# Antibody Fv variants against a YkcA/B-like domain

The target was the putative mannosyltransferase YkcA/B-like C-terminal domain-containing protein from Actinomycetes.

Target (residues unprefixed): MGGNASASSALTALLAKTTTTWAAATSGSQSAASLELATGKSVIAIGGFSGTDDAPTLAQFREWVAEGKIAYYISGGQSGGGAGGNSSAASQIQSWVAANFTATTVGNTTVYELVS

Starting Fv (heavy chain H: and light chain L:, each numbered sequentially): VH: EVQLVQSGAEVKKPGASVKVSCEASGYNSSEYSINWVRQATGQGPEWMGWMNLGSGQTGYAQKFQGRVTLTGDTSISTAYMELSSLRSEDTAVYYCARKPLFYRPGSPLTLDLWGRGTLVTVSS VL: DIVMTQSPSILSASVGDRVTITCRASQTIYLYLAWYQQKPAEAPKLLIYKASTLHSGVPSRFSGSGSGTEFTLTISSLQPDDFGIYYCQQDFIVRLNFGQGTKVEIK

Folding the sequences together gives this model.
């Protein structure tokens, strides 16, 4: 159903221009797969298949960001909310990105640019 | 000159609120967050939270959640920290400090510039 | 929270001495550790970030080392200007935890 796709044309156009190892990272394998199909670019599925895996860890994610391998972080709003939601790798990554990068809106999606 | 200029000392009674200002000057404030750190006499620094002046986003230490509010006014490059329901244990020097929002070679990834501090005294 | 523990709490040394301060984290923070110097009635000043990188303008007698959970700050030849309190701080997670401090006194 092309009319009900979650990714906006603005977002897919943005990701399609990237040259990094991964165009983006986002929570959940289905969200990542949808973006990969729409853009032809690799997208990291933070939290793995179920969204609860510790893959990547915060340490690995920070290393990839420092190496310039990930262009964008796409906020999915997946955290459980509040201070108690920081135990998973996905929650830690979301908190770290929010604290260290500036959010913008692309289409209806919150996006953080991770490369300069 | 690159600096963070904080408001002056405050004396408050228990139960009151205090609002400390922190004006960024001499640099592009959109490239840094403002972090708030307090320090009671004889104690190590204690992180309270961060704010991105450009986006308005904030994050708080759990200890202060519900009592601290971080706000900003981008037109004057100023961040504010408001702490409510003051207790004597809140007597401390309150610092603002900037942290780079974006990694750059040669740039620290931590608190590289601090304000001079604002003494807040809470006494009955 | 990541508990940062410094030792010693107080260090008395003579000008010219080699001084070493240690910092232990309650869990790995990889290389994401900073050191600060605080003189009386002043704000902390950044000395070292990412465990071993000297901040701009910091004298070369200061050095940092370590990774994981164990870190050291070394002053190779203590100068009169170096007395004060030194703090380590982790920057691995968003919550920026500091050590309790090490006071360096000149004999």

All structures and effects on binding were computed by a predictive model, not measured.

## Variant 1

With L:Phe92His in the sequence, predicted affinity was far lower. In CDR-L3, L:Phe92 had packed against target Leu58 and Ala59 and made a backbone hydrogen bond to Arg62. The variant could not be placed reliably, suggesting that a smaller, more polar ring suited this hydrophobic patch poorly.

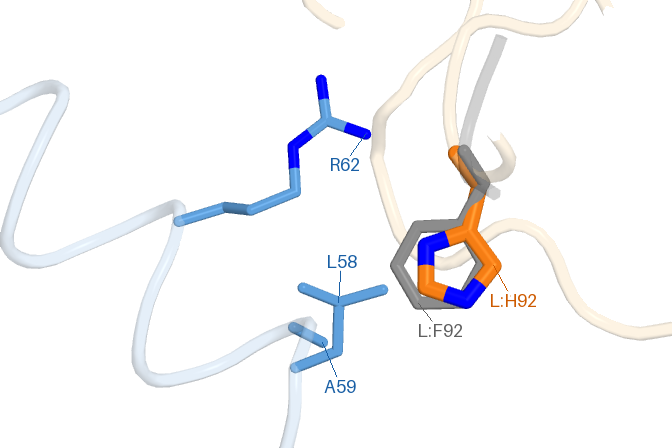
L:Phe92His beside Leu58, Ala59 and Arg62, with the old side chain gray, the new one orange and target residues blue. Only one of the repeated predictions is pictured each time, with dashes for its possible hydrogen bonds; a bond that most other predictions lack is treated as absent in the text.

## Variant 2

As for H:Leu101Lys, the binder ended up binding far worse in the model. The CDR-H3 leucine had rested against target Asn100 and Phe101, whereas lysine yielded no credible complex. Burying a charge there was probably costly.

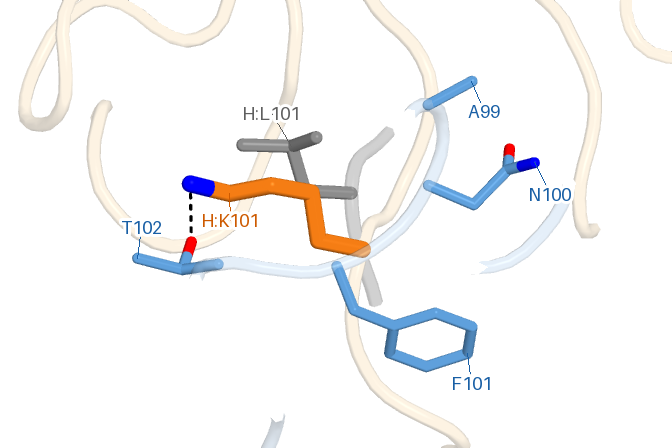
H:Leu101Lys with target Ala99, Asn100, Phe101 and Thr102.

## Variant 3

The H:Leu101Met form was predicted to perform on a par with the incumbent, still the starting design, and was not adopted. Methionine kept the packing on Asn100 and Phe101, so the site appeared to accept another uncharged side chain of similar bulk.

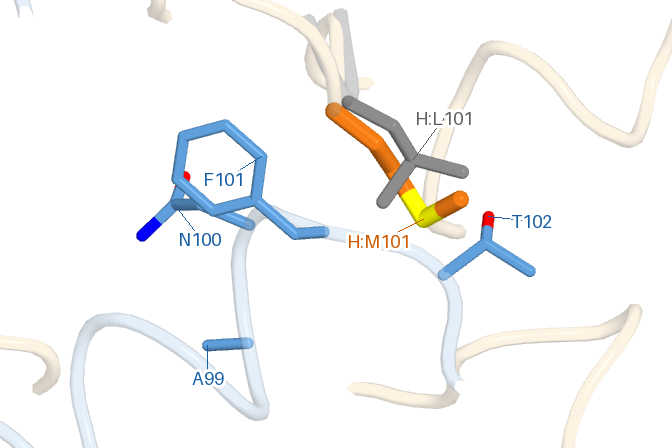
H:Leu101Met with target Ala99, Asn100, Phe101 and Thr102.

## Variant 4

H:Gln57Leu seemed to diminish computed affinity sharply. The CDR-H2 glutamine had hydrogen-bonded to target Tyr112, which a leucine side chain cannot do, and no dependable pose remained. The position may have preferred a polar residue, though this did not prove that particular bond essential.

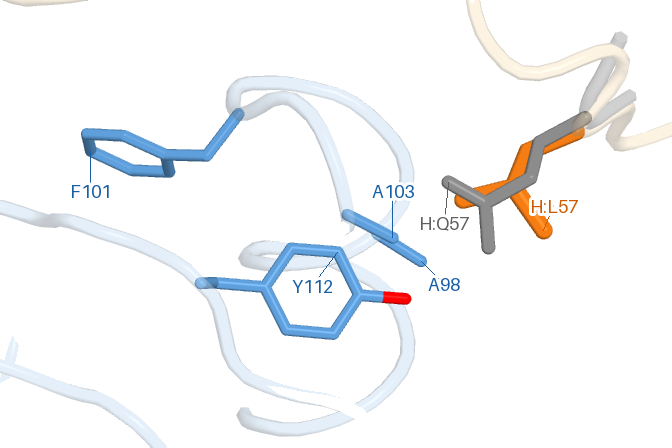
H:Gln57Leu laid onto the earlier pose, near target Ala98, Phe101, Ala103 and Tyr112.

## Variant 5

The H:Pro108Glu variant was a keeper, predicted to bind far better, and became the incumbent. The CDR-H3 proline had made no steady contact; glutamate just reached target Arg62, while H:Leu101 lost its packing on Phe101. So light a touch hardly explained the gain, although charge attraction or a loop freed from proline's constraint may have contributed.

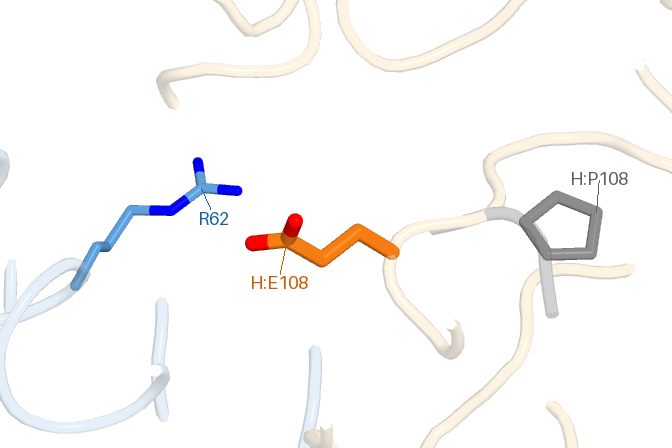
H:Pro108Glu near target Arg62, with the old binder laid onto the new pose.

## Variant 6

For H:Phe102Leu, H:Tyr103Ile, L:Asp91Asn and L:Phe92Asp together, the predicted consequence for complex formation was a large loss. H:Tyr103 had covered target Val65, Ala66, Trp96 and Phe101, and H:Phe102 had grazed Asn100. Both light-chain residues had made backbone hydrogen bonds to Arg62, with L:Phe92 also packing on Leu58, Ala59 and Arg62. No trustworthy pose emerged, plausibly because three aromatic rings went at once.

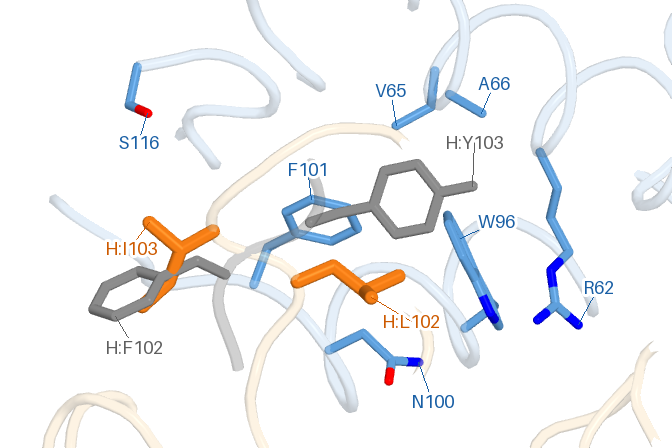
H:Tyr103Ile and H:Phe102Leu amid target Val65, Ala66, Trp96, Asn100 and Phe101.

## Variant 7

Once H:Asn52Ser, H:Leu101Ile, H:Tyr103Asn and L:Ile93Leu were in place, expected affinity was much lower. H:Ser52 lost the hydrogen bond to target Thr102, and H:Asn103 traded tyrosine's hydrophobic packing for faint contacts with Phe101 and Glu113 through Ser116. New packing of H:Ile101 on Phe101, L:Leu93 on Gln92 and H:Pro105 on Ala66 apparently could not compensate.

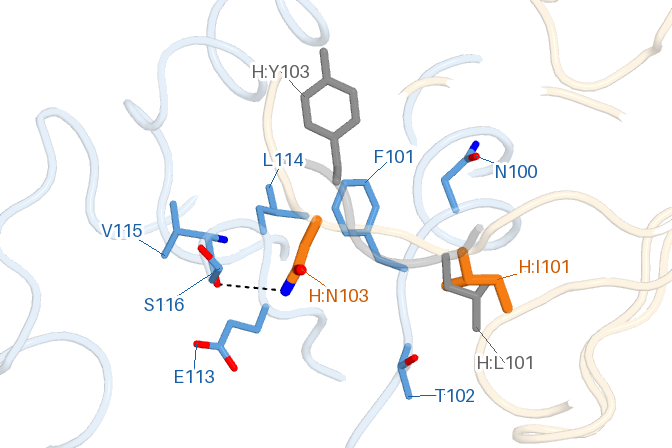
H:Tyr103Asn and H:Leu101Ile with target Asn100 to Thr102 and Glu113 to Ser116.

## Variant 8

With H:Ser55Glu, H:Leu101Gly, H:Tyr103Glu and L:Tyr30Asn, modelled binding ended up far worse. H:Ser55 had only brushed target Thr102, but H:Leu101 had packed on Asn100, H:Tyr103 on the Trp96 patch and L:Tyr30 on Ala59. The Fv found no convincing placement. Stripping nonpolar surface while adding two negative charges was a likely cause, though no mutation was isolated.

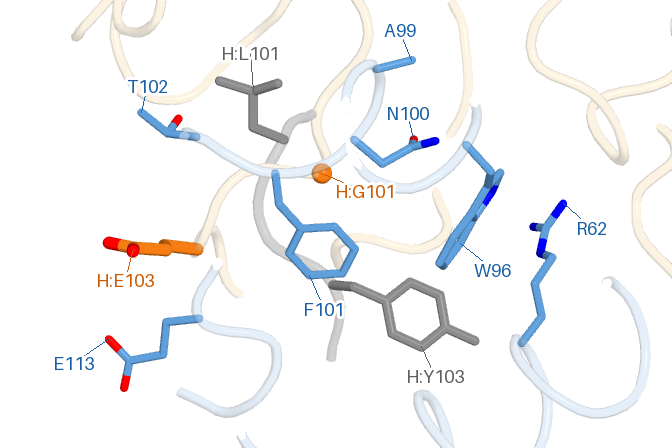
H:Tyr103Glu and H:Leu101Gly laid onto the earlier pose, near target Trp96, Asn100 and Phe101.

## Variant 9

Against the target, the H:Phe102Tyr form was predicted to perform worse than the incumbent. Where phenylalanine had skimmed Asn100, tyrosine made a backbone-to-backbone hydrogen bond with it and packed on Val65, Ala66, Trp96 and Phe101. These richer contacts did not explain the decline, although H:Tyr103 had used the same patch and the rings may have competed.

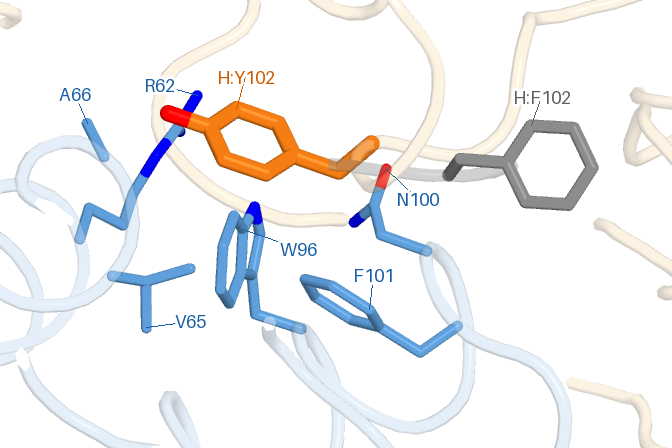
H:Phe102Tyr among target Arg62, Val65, Ala66, Trp96, Asn100 and Phe101.

## Variant 10

H:Gln57Glu, H:Phe102Tyr, H:Pro105Gly and L:Arg95Pro together seemed to enhance predicted affinity, and all four joined H:Pro108Glu in the incumbent. H:Glu57 exchanged the Tyr112 hydrogen bond for packing on target Ala103. H:Tyr102 lay against Val65, Trp96, Asn100 and Phe101, again bonding to the Asn100 backbone. H:Gly105 gave up a faint Ala66 contact, and L:95 made no steady contact before or after.

Elsewhere, H:Arg104 settled on Ala66 and Gly68 and H:Glu108 formed a salt bridge with Arg62, while H:Tyr103 left Phe101 and L:Asp91 lost its bond to Arg62. Since H:Phe102Tyr alone had been unfavorable, context mattered; perhaps glycine let CDR-H3 rearrange.

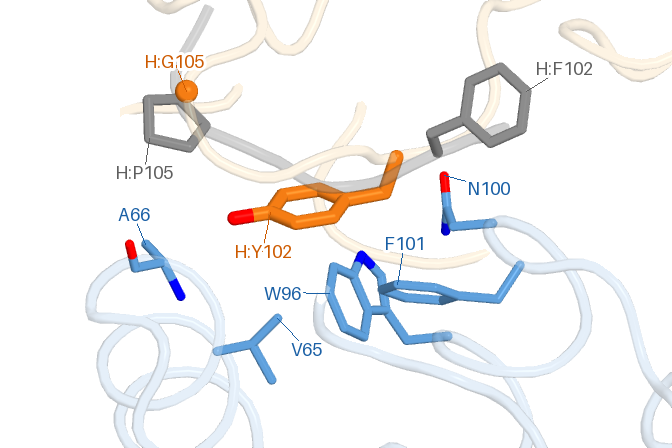
H:Phe102Tyr and H:Pro105Gly with target Val65, Ala66, Trp96, Asn100 and Phe101.

## Variant 11

The L:Thr53Asn variant brought no real predicted gain or loss and was set aside. Neither side chain at this CDR-L2 position engaged the target steadily, consistent with a neutral polar swap outside the interface.

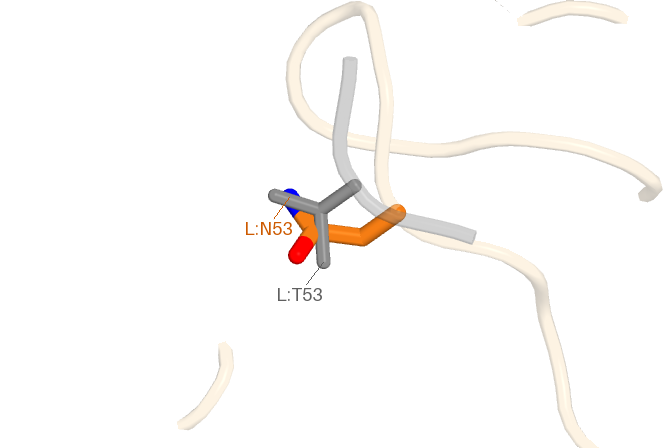
L:Thr53Asn, with no target residue close enough to draw.

## Variant 12

H:Ser55Ala, H:Tyr103Lys, L:Tyr30Pro and L:Ile93Pro made little difference to computed complex formation, and the incumbent stayed. H:55 still brushed target Thr102 and Ala103. H:103 only grazed Ser116 before and after, which may explain why its ring was now dispensable. L:Pro30 loosened the Ala59 contact, and L:Pro93 kept Gln92 but lost Leu58 and Asn86. A restored backbone bond from L:Asp91 to Arg62 and packing of L:Val94 on Ser95 possibly offset those losses.

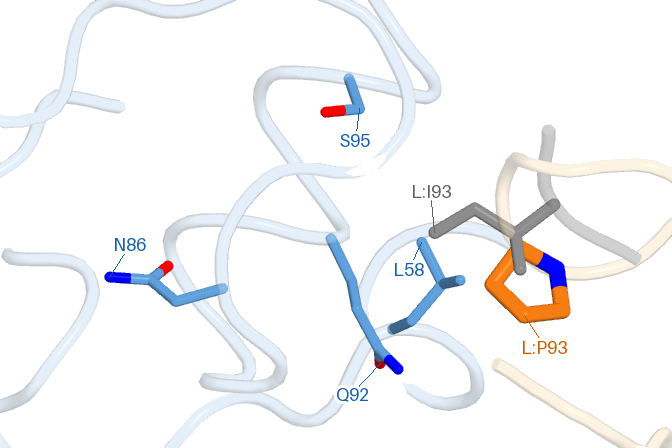
L:Ile93Pro beside target Leu58, Asn86, Gln92 and Ser95.

## Variant 13

Once H:Ser30Ala, H:Glu57Ser, H:Tyr102Glu and L:Ile93Asp were introduced, predicted affinity fell steeply. H:Glu102 retained the contacts with target Asn100 and Phe101 but lost Val65 and Trp96, and H:Arg104 came off Ala66 and Gly68. A carboxylate probably suited that nonpolar surface badly.

H:Ala30 lost a slight touch on Thr102, H:Ser57 left Ala103 to skim Ala98 and Tyr112, and L:Asp93 dropped Asn86 while hydrogen-bonding to Gln92. H:Asn52 switched from Thr102 to the Ala98 and Phe101 backbones, and L:Asp91 regained Arg62. The added hydrogen bonds apparently did not replace the lost packing.

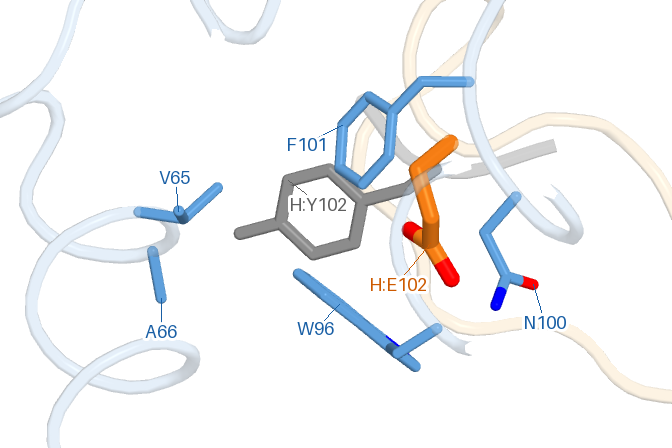
H:Tyr102Glu with target Val65, Ala66, Trp96, Asn100 and Phe101.

## Variant 14

As for H:Ser33Thr, the binder was expected to bind about as well as before, and the mutation was not kept. Both CDR-H1 residues made only marginal contact with target Ala99. The extra methyl seemed tolerated, and renewed packing of H:Leu101 on Phe101 brought no evident benefit.

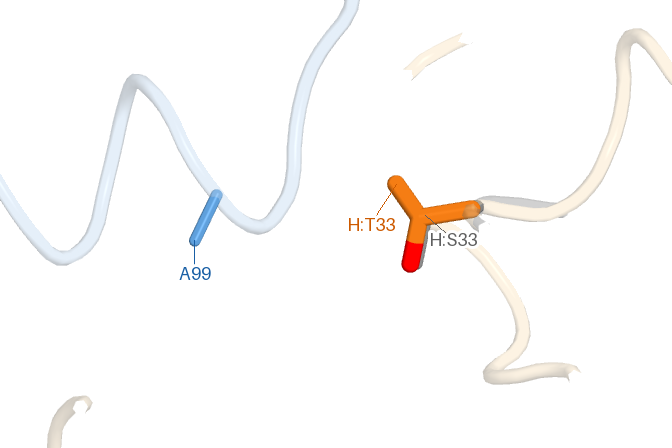
H:Ser33Thr next to target Ala99.

## Variant 15

The form carrying H:Ser33Gly, H:Glu57Tyr, H:Leu101Ile and L:Tyr30Pro performed far worse than the incumbent in the prediction. The pose shifted: H:Tyr57 packed on target Ala98 instead of Ala103, H:Gly33 left Ala99, and L:Pro30 scarcely reached Ala59. H:Tyr102 lost Trp96, H:Arg104 lost its Ala66 packing, and H:Asn52 again traded Thr102 for backbone partners.

Backbone bonds gained from H:Ile101 to Phe101 and from L:Asp91 to Arg62 did not rescue it. The bulky tyrosine may have driven the shift, but it was not tested alone.

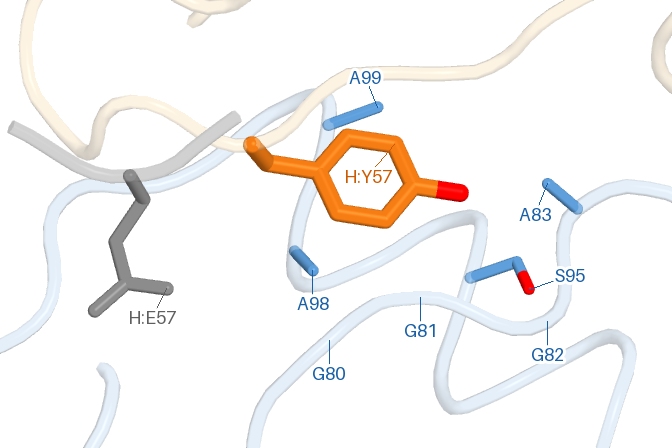
H:Glu57Tyr near target Gly80 to Ala83, Ser95, Ala98 and Ala99.

## Variant 16

H:Asn52His, H:Leu101Thr, L:Tyr30Phe and L:Tyr32Asp seemed to diminish modelled affinity. H:His52 bonded to the target's Ala98 and Ala99 backbones instead of Thr102, H:Thr101 only brushed Asn100 and Thr102, and L:Phe30 preserved the Ala59 packing. L:Asp32 replaced aromatic packing on Arg62 with a salt bridge while H:Glu108 lost its own, suggesting that the acids competed. H:Tyr103 gained Phe101 and Leu114, but H:Arg104 lost its packing on Ala66 and Gly68.

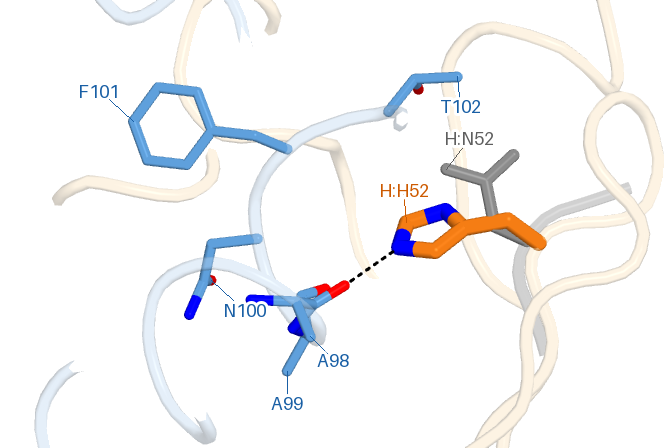
H:Asn52His alongside target Ala98 through Thr102.

## Final design and target preferences

Variant 10 was the best overall, predicted to bind far better than the start through a confidently modelled interface. It carried H:Gln57Glu, H:Phe102Tyr, H:Pro105Gly, H:Pro108Glu and L:Arg95Pro.

Final Fv: VH: EVQLVQSGAEVKKPGASVKVSCEASGYNSSEYSINWVRQATGQGPEWMGWMNLGSGETGYAQKFQGRVTLTGDTSISTAYMELSSLRSEDTAVYYCARKPLYYRGGSELTLDLWGRGTLVTVSS VL: DIVMTQSPSILSASVGDRVTITCRASQTIYLYLAWYQQKPAEAPKLLIYKASTLHSGVPSRFSGSGSGTEFTLTISSLQPDDFGIYYCQQDFIVPLNFGQGTKVEIK

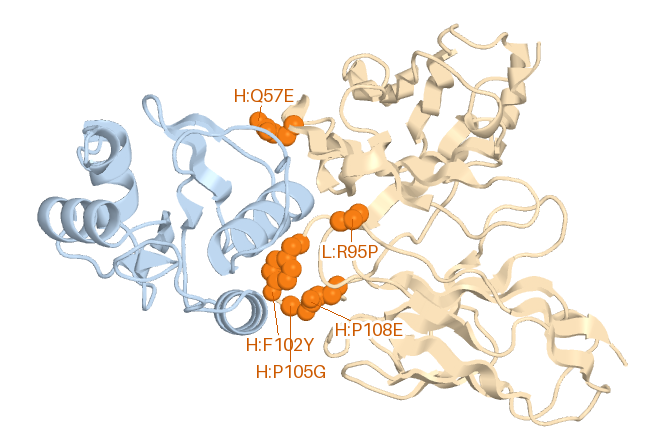
The final complex, with the target pale blue, the binder pale orange and side chains differing from the start as orange spheres.

The predictions favored glutamate at H:108 facing target Arg62, the only mutation that helped on its own. Around it, they favored aromatic packing, with L:Phe92 over Leu58 and Ala59 and L:Tyr32 against Arg62. They also favored a CDR-H3 ring on the Val65, Trp96 and Phe101 patch, supplied first by H:Tyr103 and later, with accompanying mutations, by H:Tyr102.

The preferred design further placed H:Arg104 on Ala66 and Gly68, with hydrogen bonds from H:Asn52 to Thr102 and from H:Lys99 to Asn100. Leucine or methionine suited H:101, and glutamine or glutamate suited H:57.

The predictions argued against lysine at H:101, leucine at H:57 and histidine at L:92. Less certainly, because the mutations came in groups, they disfavored acids on the hydrophobic patch and an added acid at L:32. Extra contacts alone did not reliably improve predicted binding.